An antibody Fv against a YcfA family protein

A histidine sits on a strand of this target, followed directly by two arginines, with helices and loops completing the site around it. The target is a YcfA family protein from the Terrabacteria group, possibly just one domain of it. Every structure and binding verdict here comes from computation, not experiment.

Target sequence: MSKREKLIKKMRENPKGIRFEEVDNLLVGIGFHRRQPRKGSSHYIYRMGPHKLVIKRENPVKPVYIKEAIEIIDLIEKGENLNE

Starting antibody: VH: EVQLQESGPSLVKPSQTLSLTCSVTGDSITYVLGSWIRKFPGNKLEYMGYILTENYIFYHPSLKSRISITRDTSKNQYYLQLNSVTTEDTATYYCARANLDYWGQGTSVTVSS VL: DIVLTQSPATLSVTPGDSVSLSCRASQSVDGFLHWYQQKSHESPRLLIKYTSESVSGIPSRFSGSGSGTDFTLSINSVETEDFGMYFCQQNDEYLPTFGGGTKLEIK

Modelled complex:
């Protein structure tokens, strides 16, 4: 089981204690395009096709953001044809 | 360190199918987007498409009728198939991963009689 | 499709000069604009991501700026190893597109 697969499993089972760097690397690796926050903001915007996430950079990342990330990953795994 | 390497024929005849393999070492391709890009003579780059999972694939609209991108996670490989090639498909073909931060060396493919 | 127009097509410089390469998008790309270097017989190498973000392992003489539709790659004190092709790339939409490139050559 790869490091990414282990992280996703951990995020599903317990979204507490996830570091920003972990979820950031995961999302970028999946193909999300991360934007630098606006001046004075700690919120990072991730976009991939119709999917958008906004995650506040802090350690640990608040569980609400981790749950949102998992919901999108689950949607992607169940199938989405971008060529529709 | 992550490395990508393209392989396949350097010469393909018109109307045949071009088949290329991208072998990835240093990291798993599971949950990592894999892309195919080509560079034409004259230095024009074209993004051909990508795969994340068997259920999450994108193709350039102009290629959609004749392109197929697949993967084999047990071999840690991506594959490109381009059907019905013409001389206009002559290019250097690259695989890349994620947000195009890792590229293969490229493989030159000539389509000629 | 979003068209990226790079200028000039060719830029001849003496080592030590500072230069700027232009990329203009046909519509706003919301800062999702990246720069690549491709030397002869090599694959493209990412230099700058998201307009101005540095990339690990890239010399600090490379920097990026811009907003909206107008973007610039700057090279302070060009070195002989810097000559080659430079491409901008956007991925604000489903279909990433590349600019036509600027050839940087040593005078």
């Amino acid at each position: 089981m790869s490091k990414r697969e282990k992280l996703i499993k951990k995020m599903r089972e317990n979204p507490k204690g996830i570091r920003f760097e972990e979820v950031d690397n995961l999302l970028v690796g999946i193909g999300f395009h991360r934007r630098q926050p606006r001046k004075g903001s700690s919120h990072y915007i991730y976009r991939m096709g119709p999917h958008k996430l906004v995650i506040k950079r802090e350690n640990p990342v608040k569980p609400v953001y981790i749950k949102e990330a998992i919901e999108i990953i689950d949607l992607i795994e169940k199938g989405e044809n971008l060529n529709e | 360190e992550v490395q990508l390497q393209e392989s396949g024929p350097s010469l393909v005849k018109p109307s045949q199918t071009l088949s290329l393999t991208c072998s990835v070492t240093g990291d798993s391709i599971t949950y990592v987007l894999g892309s195919w890009i080509r560079k034409f003579p004259g230095n024009k780059l074209e993004y051909m498409g990508y795969i994340l999972t068997e259920n999450y694939i994108f193709y350039h609209p102009s290629l959609k009728s004749r392109i197929s991108i697949t993967r084999d996670t047990s071999k840690n490989q991506y594959y490109l198939q381009l059907n019905s090639v013409t001389t206009e498909d002559t290019a250097t073909y690259y695989c890349a991963r994620a947000n195009l931060d890792y590229w293969g060396q490229g493989t030159s493919v000539t389509v000629s009689s | 499709d979003i068209v990226l127009t790079q200028s000039p097509a060719t830029l001849s410089v003496t080592p030590g000069d500072s230069v700027s390469l232009s990329c203009r998008a046909s519509q706003s790309v919301d800062g999702f604009l990246h720069w690549y270097q491709q030397k002869s017989h090599e694959s493209p190498r990412l230099l700058i991501k998201y307009t101005s973000e540095s990339v690990s392992g890239i010399p600090s003489r490379f920097s990026g700026s811009g907003s909206g539709t107008d973007f610039t790659l700057s090279i302070n004190s060009v070195e002989t190893e810097d000559f080659g092709m430079y491409f901008c790339q956007q991925n604000d939409e489903y279909l990433p597109t590349f600019g036509g490139g600027t050839k940087l050559e040593i005078k």

H: and L: mark the antibody's heavy and light chains, and unprefixed residues belong to the target. Numbering runs sequentially along each chain. Each trial is compared with the reference, the best design so far, which is initially the starting antibody.

1. Q: H:Leu33 in CDR-H1 makes a backbone hydrogen bond with Gly29 and rests on Gly31, L:Asn91 hydrogen-bonds to His33, and L:Tyr94 covers Gly49, Pro50 and Leu82. What follows from H:p.Leu33Asp, L:p.Asn91Gly and L:p.Tyr94Leu? A: Predicted affinity decreases sharply, and no reliable pose emerges. Burying a carboxylate against glycines may be costly, though any of the three mutations could be responsible.

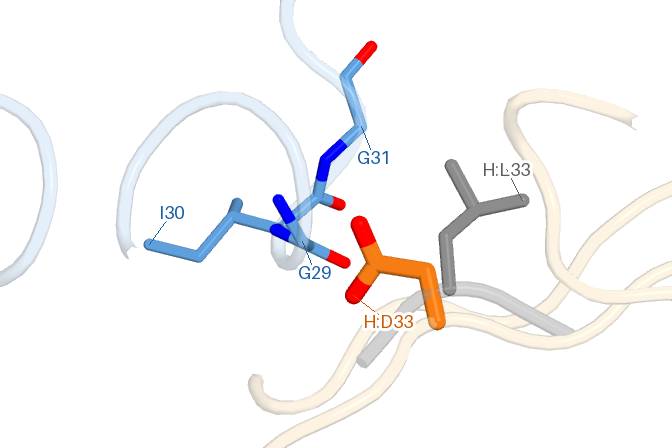
H:p.Leu33Asp, overlaid on the reference pose near Gly29, Ile30 and Gly31, with the old side chain gray, the new one orange and target residues blue. In every panel, a dashed line is a polar contact in that particular model; a bond that most other predictions lack is treated as absent in the text.

2. Q: H:Arg97 lies near the like-charged Arg4, while L:Asp30 forms salt bridges with Arg35 and Arg47. What do H:p.Arg97Tyr and L:p.Asp30Glu do? A: Predicted affinity decreases. The tyrosine only grazes Arg4, and the glutamate loses both bridges. Keeping a charge apparently does not guarantee that a longer side chain places it well.

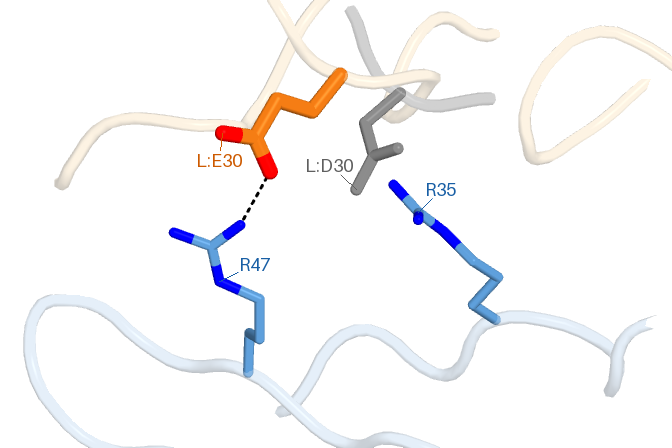
L:p.Asp30Glu beside Arg35 and Arg47.

3. Q: In CDR-H2, H:Tyr56 lies against Met48, Ile76 and Leu82, and H:Phe58 also touches Leu82. How do H:p.Tyr56His and H:p.Phe58Leu fare alongside H:p.Leu33Val, at the Gly29 contact? A: There is a large decrease in predicted affinity, with no dependable pose. All three side chains shrink, plausibly leaving hydrophobic surface poorly covered.

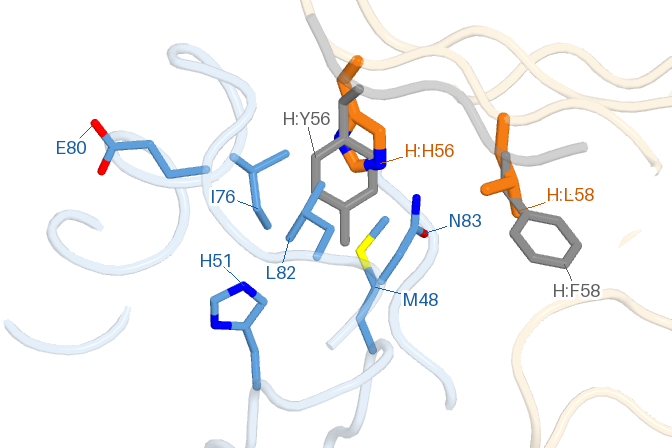
H:p.Tyr56His and H:p.Phe58Leu near Met48, His51, Ile76 and Leu82.

4. Q: H:Tyr31 contacts Arg4, Glu5 and Ile8 and hydrogen-bonds to Glu77, while L:Glu53 touches Gln36. What if H:p.Tyr31Lys and L:p.Glu53Thr join H:p.Tyr56Leu at the Met48 patch? A: Predicted affinity decreases steeply, and the complex cannot be placed with confidence. Removing two rings that rest on the target's helices may cost too much packing.

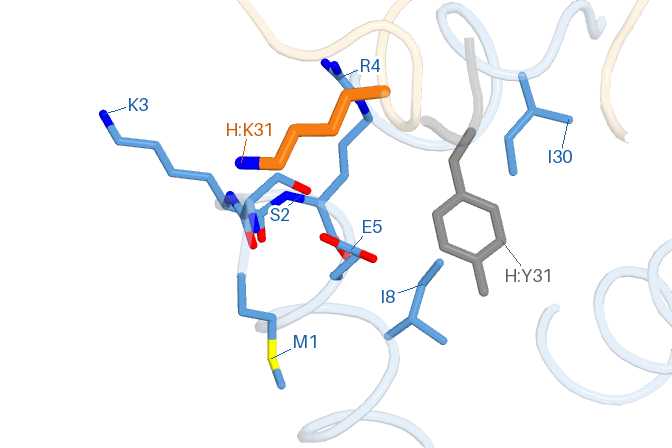
H:p.Tyr31Lys, overlaid on the reference pose near Arg4, Glu5 and Ile8.

5. Q: Suppose H:p.Tyr56Leu, at Met48, Ile76 and Leu82, comes with L:p.Asp92Gln, which replaces a salt-bridge partner of Arg47. What then? A: The pair decreases predicted affinity. Neither new residue holds a steady contact, and H:Leu33 loses its bond to Gly29. Leucine probably cannot replace the ring's broad surface, although the second mutation clouds the attribution.

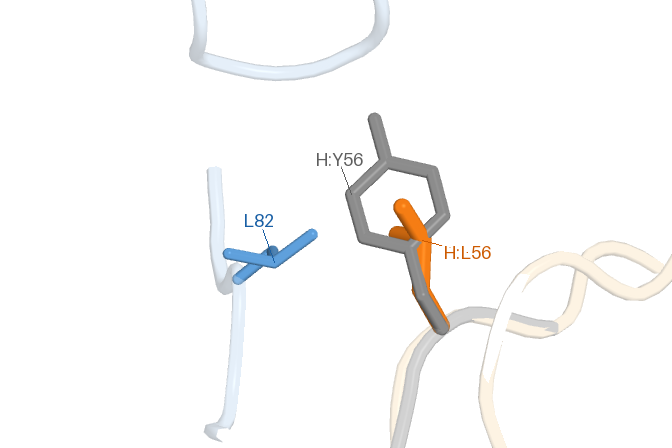
H:p.Tyr56Leu near Leu82, with the earlier binder overlaid on the new pose.

6. Q: H:Asp27 pairs with Arg4, H:Ile57 skims Asn81 through Asn83, and L:Phe32 lies against His33, Arg35 and Arg47. Where do H:p.Asp27Tyr, H:p.Ile57Val and L:p.Phe32Lys lead? A: To a large decrease in predicted affinity and no trustworthy pose. Removing an acid beside one arginine while placing lysine near two others probably makes a poor electrostatic match.

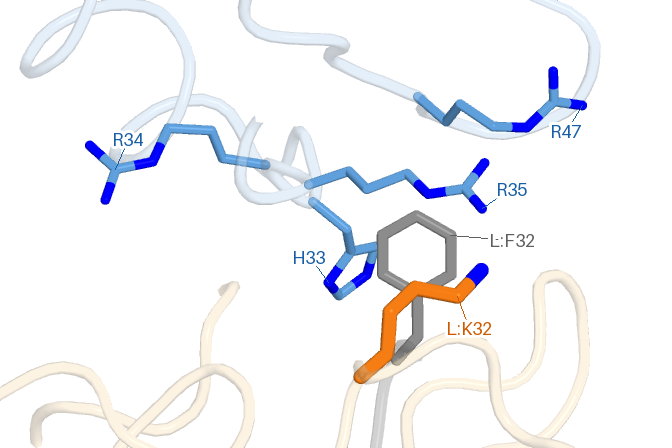
L:p.Phe32Lys near His33, Arg34, Arg35 and Arg47.

7. Q: H:Asn99 in CDR-H3 hydrogen-bonds to His33 and the Phe32 backbone. What comes of H:p.Asn99Ser with H:p.Tyr31Gly, at the helical contacts around Ile8 and Glu77, and L:p.Asp92Gln, at Arg47? A: Predicted affinity decreases. Serine touches His33 but makes neither bond, glycine only brushes Arg4 and Ile30, and glutamine keeps a backbone-mediated bond with Arg47. The missing ring and asparagine bonds are plausible causes.

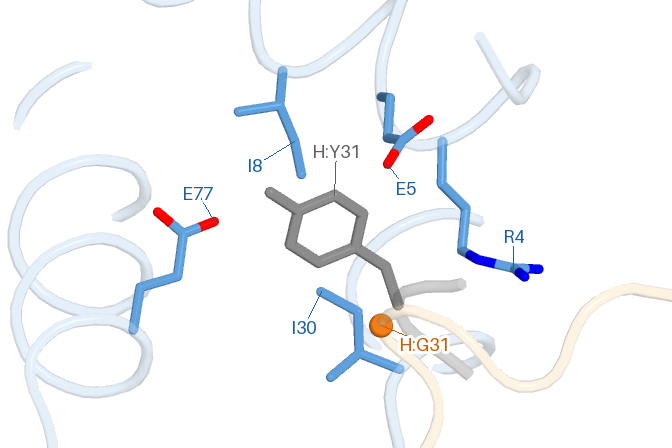
H:p.Tyr31Gly among Arg4, Glu5, Ile8 and Glu77.

8. Q: H:Leu33 meets Gly29 and Gly31, H:Asn99 meets Phe32 and His33, and L:Asp30 bridges Arg35 and Arg47. What about H:p.Leu33Ala, H:p.Asn99His and L:p.Asp30Tyr? A: Together they decrease predicted affinity. Alanine keeps the Gly29 backbone bond but leaves Gly31, histidine settles on Val28, and tyrosine finds no lasting partner. The lost polar pairings likely matter.

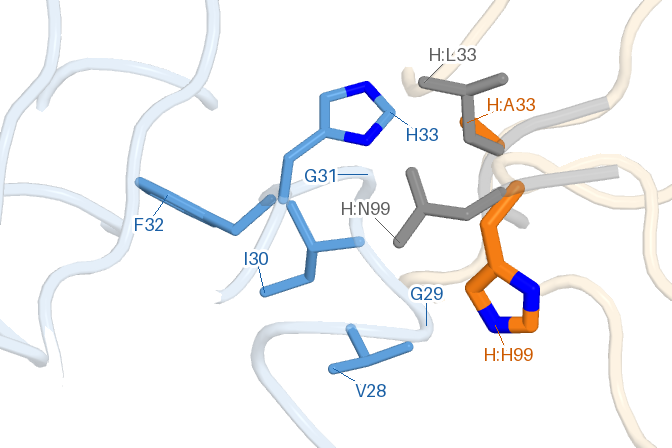
H:p.Asn99His and H:p.Leu33Ala along Val28 through His33.

9. Q: H:Thr30 touches Glu5 and makes a backbone-mediated bond with Arg4, and L:Asp92 pairs with Arg47. What is the effect of H:p.Thr30Ser and L:p.Asp92Leu? A: Predicted affinity increases, and this becomes the reference. Serine hydrogen-bonds to Glu5, leucine hardly reaches Arg47, and L:Asn91 gains a backbone-mediated bond with His33. The smaller hydroxyl side chain may approach Glu5 more easily, and this particular salt bridge appears dispensable.

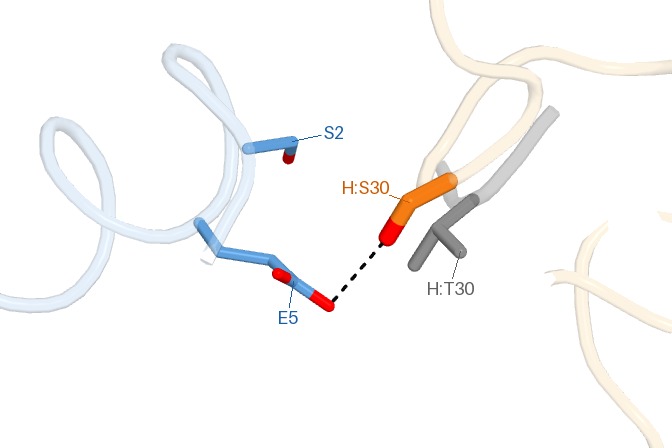
H:p.Thr30Ser beside Ser2 and Glu5.

10. Q: H:Phe58 touches Leu82, while L:Tyr50 in CDR-L2 lies on His33 and Arg34 and bonds to the Arg34 backbone. How do H:p.Phe58Lys and L:p.Tyr50Arg compare? A: Predicted affinity is essentially unchanged, so the reference stays. Lysine grazes Asn83, and arginine keeps the backbone bond despite facing a like charge. A new backbone bond between H:Tyr31 and Ile30 may offset the losses.

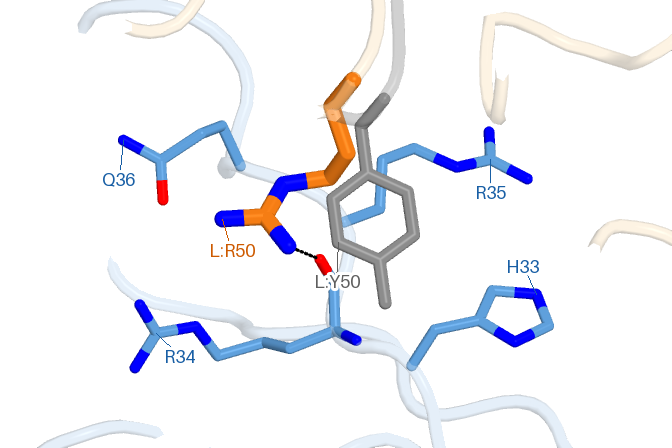
L:p.Tyr50Arg alongside His33, Arg34, Arg35 and Gln36.

11. Q: H:Asn55 skims Ile76 through Gly79, L:Phe32 rests on His33 and Arg35, and L:Tyr94 covers Gly49, Pro50 and Leu82. What happens with H:p.Asn55Arg, L:p.Phe32Tyr and L:p.Tyr94Ser? A: Predicted affinity increases, and all three enter the reference. Arginine lies along Lys78 and bonds to its backbone, tyrosine preserves the ring contacts, and serine has no steady partner. A positive group may suit this helix end, though the mutations are not tested separately.

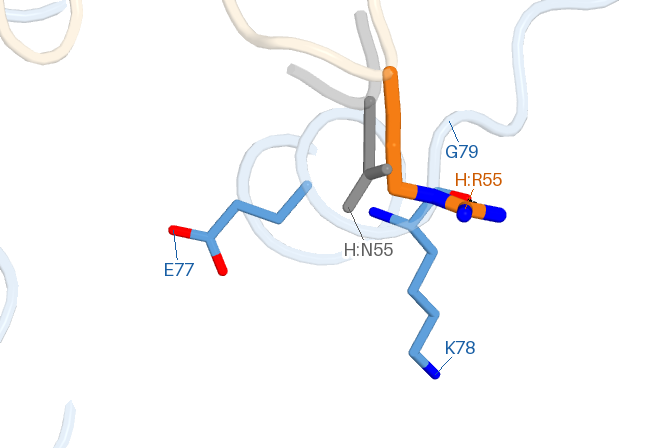
H:p.Asn55Arg near Glu77, Lys78 and Gly79.

12. Q: H:Asp27 pairs with Arg4, H:Leu33 contacts Gly29 through Gly31, and H:Asn99 bonds to Phe32 and His33. What results from H:p.Asp27Glu, H:p.Leu33Ile and H:p.Asn99Leu? A: A decrease in predicted affinity, with a shifted pose. Glutamate and isoleucine retain their predecessors' contacts, while leucine exchanges the hydrogen bonds for contact with Val28. That makes the missing amide the leading suspect.

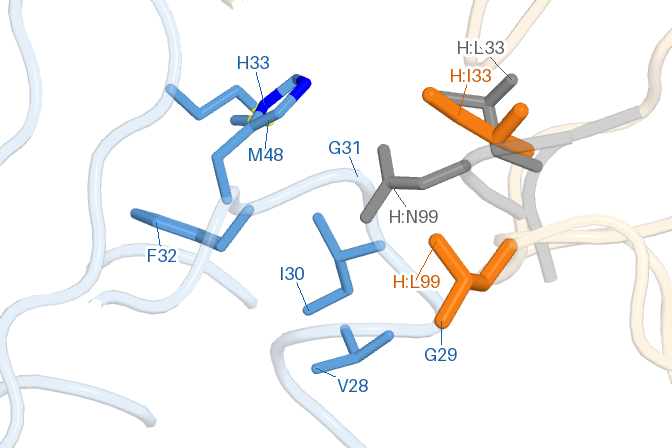
H:p.Leu33Ile and H:p.Asn99Leu beside Val28 through His33.

13. Q: H:Val32 touches Arg4, H:Arg55 holds Lys78, and H:Phe58 now just brushes Glu84. What do H:p.Val32Tyr, H:p.Arg55Pro and H:p.Phe58Asn bring? A: Predicted affinity decreases greatly. Tyrosine spreads across Arg4, Gly29 and Ile30, but the pose shifts, H:Ser28 and H:Ser30 lose their bonds, and neither proline nor asparagine engages. The larger ring may displace CDR-H1, while proline may distort CDR-H2.

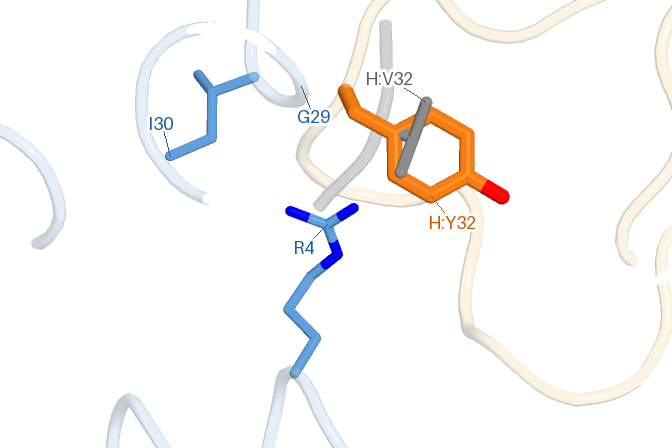
H:p.Val32Tyr near Arg4, Gly29 and Ile30.

14. Q: H:Leu52 contacts Ile30 and Ile76, H:Ile57 has no steady partner, and L:Asn91 bonds to His33. How does the design respond to H:p.Leu52Val, H:p.Ile57Lys and L:p.Asn91Ala? A: Its predicted affinity increases, making it the reference. The new residues only graze the target, but H:Tyr56 gains a bond to His51, H:Asn99 packs against His33, and L:Tyr32 reaches Arg47. Trimming two side chains may let their neighbours seat better.

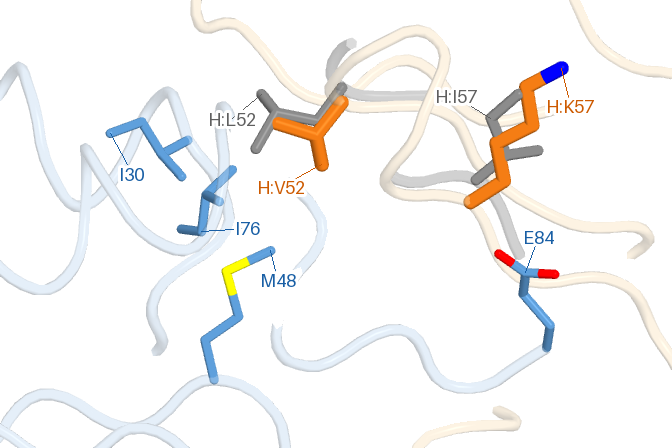
H:p.Leu52Val and H:p.Ile57Lys with Ile30, Met48, Ile76 and Glu84.

15. Q: H:Arg55 rests on Lys78, H:Tyr56 contacts Met48, Ile76 and Asn81 and bonds to His51, and H:Asn99 bonds to the Phe32 backbone. What follows from H:p.Arg55Lys, H:p.Tyr56Leu and H:p.Asn99Phe? A: A steep decrease in predicted affinity. Lysine moves to Gly79, leucine keeps Met48 and Ile76, and phenylalanine touches Val28, Phe32 and His33. Both hydrogen bonds vanish, and nonpolar contact apparently cannot replace them.

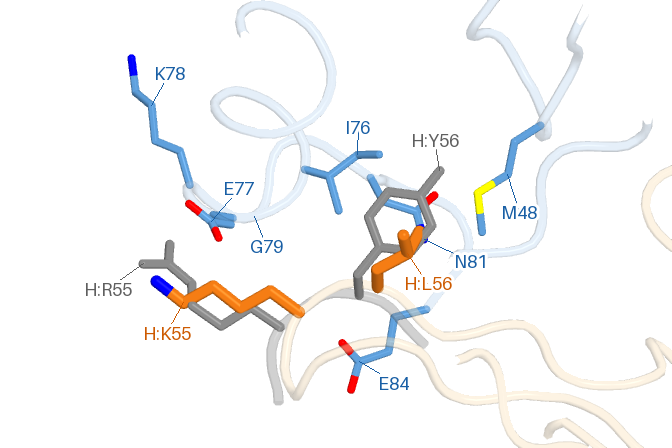
H:p.Tyr56Leu and H:p.Arg55Lys near Met48, Ile76, Lys78 and Gly79.

16. Q: H:Ser28 makes a backbone-mediated bond with Arg4, and L:Tyr32 lies against His33, Arg35 and Arg47. What about H:p.Ser28Asn with L:p.Tyr32Asp? A: Predicted affinity decreases sharply. Asparagine keeps the Arg4 bond, but aspartate only brushes His33, and new salt bridges elsewhere do not compensate. This basic patch seems to need a ring here more than a complementary charge.

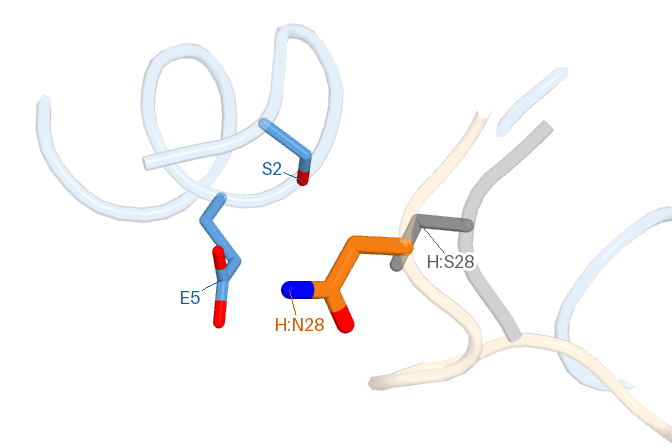
H:p.Ser28Asn near Ser2 and Glu5.

17. Q: H:Leu33 bonds to Gly29 and touches Ile30 and Gly31, while H:Thr53 grazes Ile76. What do H:p.Leu33Met and H:p.Thr53Trp do? A: Predicted affinity holds about level, and the reference is kept. Methionine retains Gly29 and Gly31, and tryptophan lies on Ile76 and Glu77. The contacts do not explain why this added surface brings no gain.

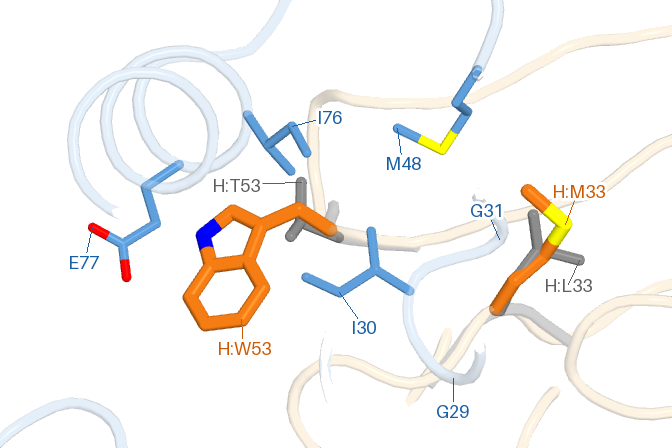
H:p.Leu33Met and H:p.Thr53Trp near Gly29, Gly31, Ile76 and Glu77.

18. Q: In CDR-H1, H:Ser30 bonds to Glu5, H:Val32 touches Arg4, and H:Leu33 meets Gly29 through Gly31. What comes of H:p.Ser30Pro, H:p.Val32Phe and H:p.Leu33Tyr? A: Predicted affinity decreases greatly, leaving no credible pose. Proline removes the hydroxyl, and two added rings probably crowd a loop that runs close to the target's backbone.

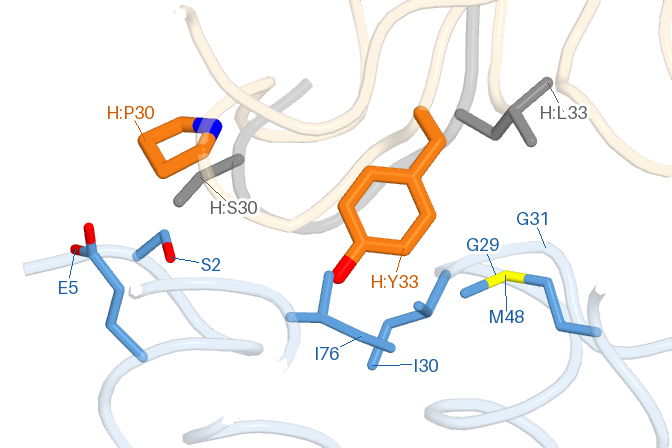
H:p.Leu33Tyr and H:p.Ser30Pro near Glu5, Gly29, Ile30 and Gly31.

The best design is the one from trial 14, with a confidently modelled interface and much higher predicted affinity than the start. It carries H:p.Thr30Ser, H:p.Leu52Val, H:p.Asn55Arg, H:p.Ile57Lys, L:p.Phe32Tyr, L:p.Asn91Ala, L:p.Asp92Leu and L:p.Tyr94Ser.

Final antibody: VH: EVQLQESGPSLVKPSQTLSLTCSVTGDSISYVLGSWIRKFPGNKLEYMGYIVTERYKFYHPSLKSRISITRDTSKNQYYLQLNSVTTEDTATYYCARANLDYWGQGTSVTVSS VL: DIVLTQSPATLSVTPGDSVSLSCRASQSVDGYLHWYQQKSHESPRLLIKYTSESVSGIPSRFSGSGSGTDFTLSINSVETEDFGMYFCQQALESLPTFGGGTKLEIK

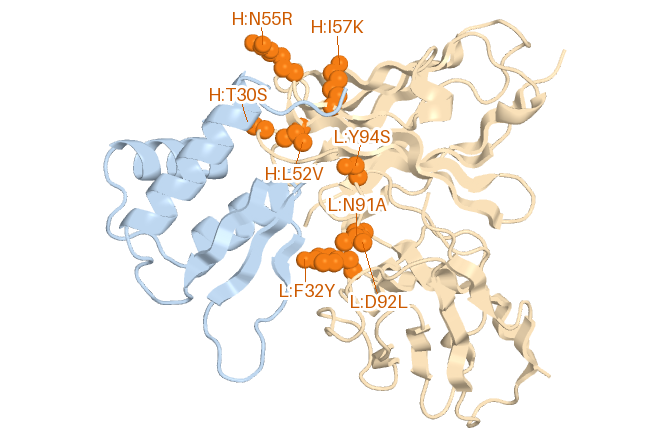
The final complex, with the target pale blue, the antibody pale orange and the side chains that differ from the start as orange spheres.

What does this target want from a binder? Since mutations always come in groups, each preference is an inference. Along the His33 strand, the predictions favor an aromatic ring at L:32, lying against His33, Arg35 and Arg47, and the small amide of H:Asn99, bonded to the Phe32 backbone. L:Tyr50 and L:Asp30 add hydrogen bonds along the same strand.

On the helices, they favor H:Asp27 pairing with Arg4, H:Ser30 bonding to Glu5, and H:Tyr31 covering Ile8 and bonding to Glu77. H:Val32 and H:Leu33 keep CDR-H1 close to the target, with methionine apparently tolerated at H:33. H:Tyr56 supplies both a ring for Met48 and Ile76 and a hydrogen bond to His51, while H:Arg55 reaches Lys78. Smaller residues at H:52, L:91 and L:94 are compatible with higher predicted affinity, and L:92 need not be acidic.

The predictions disfavor designs that put a charge in place of the L:32 ring, replace H:Tyr31, H:Tyr56 or H:Asn99, or crowd aromatic rings into H:32 and H:33.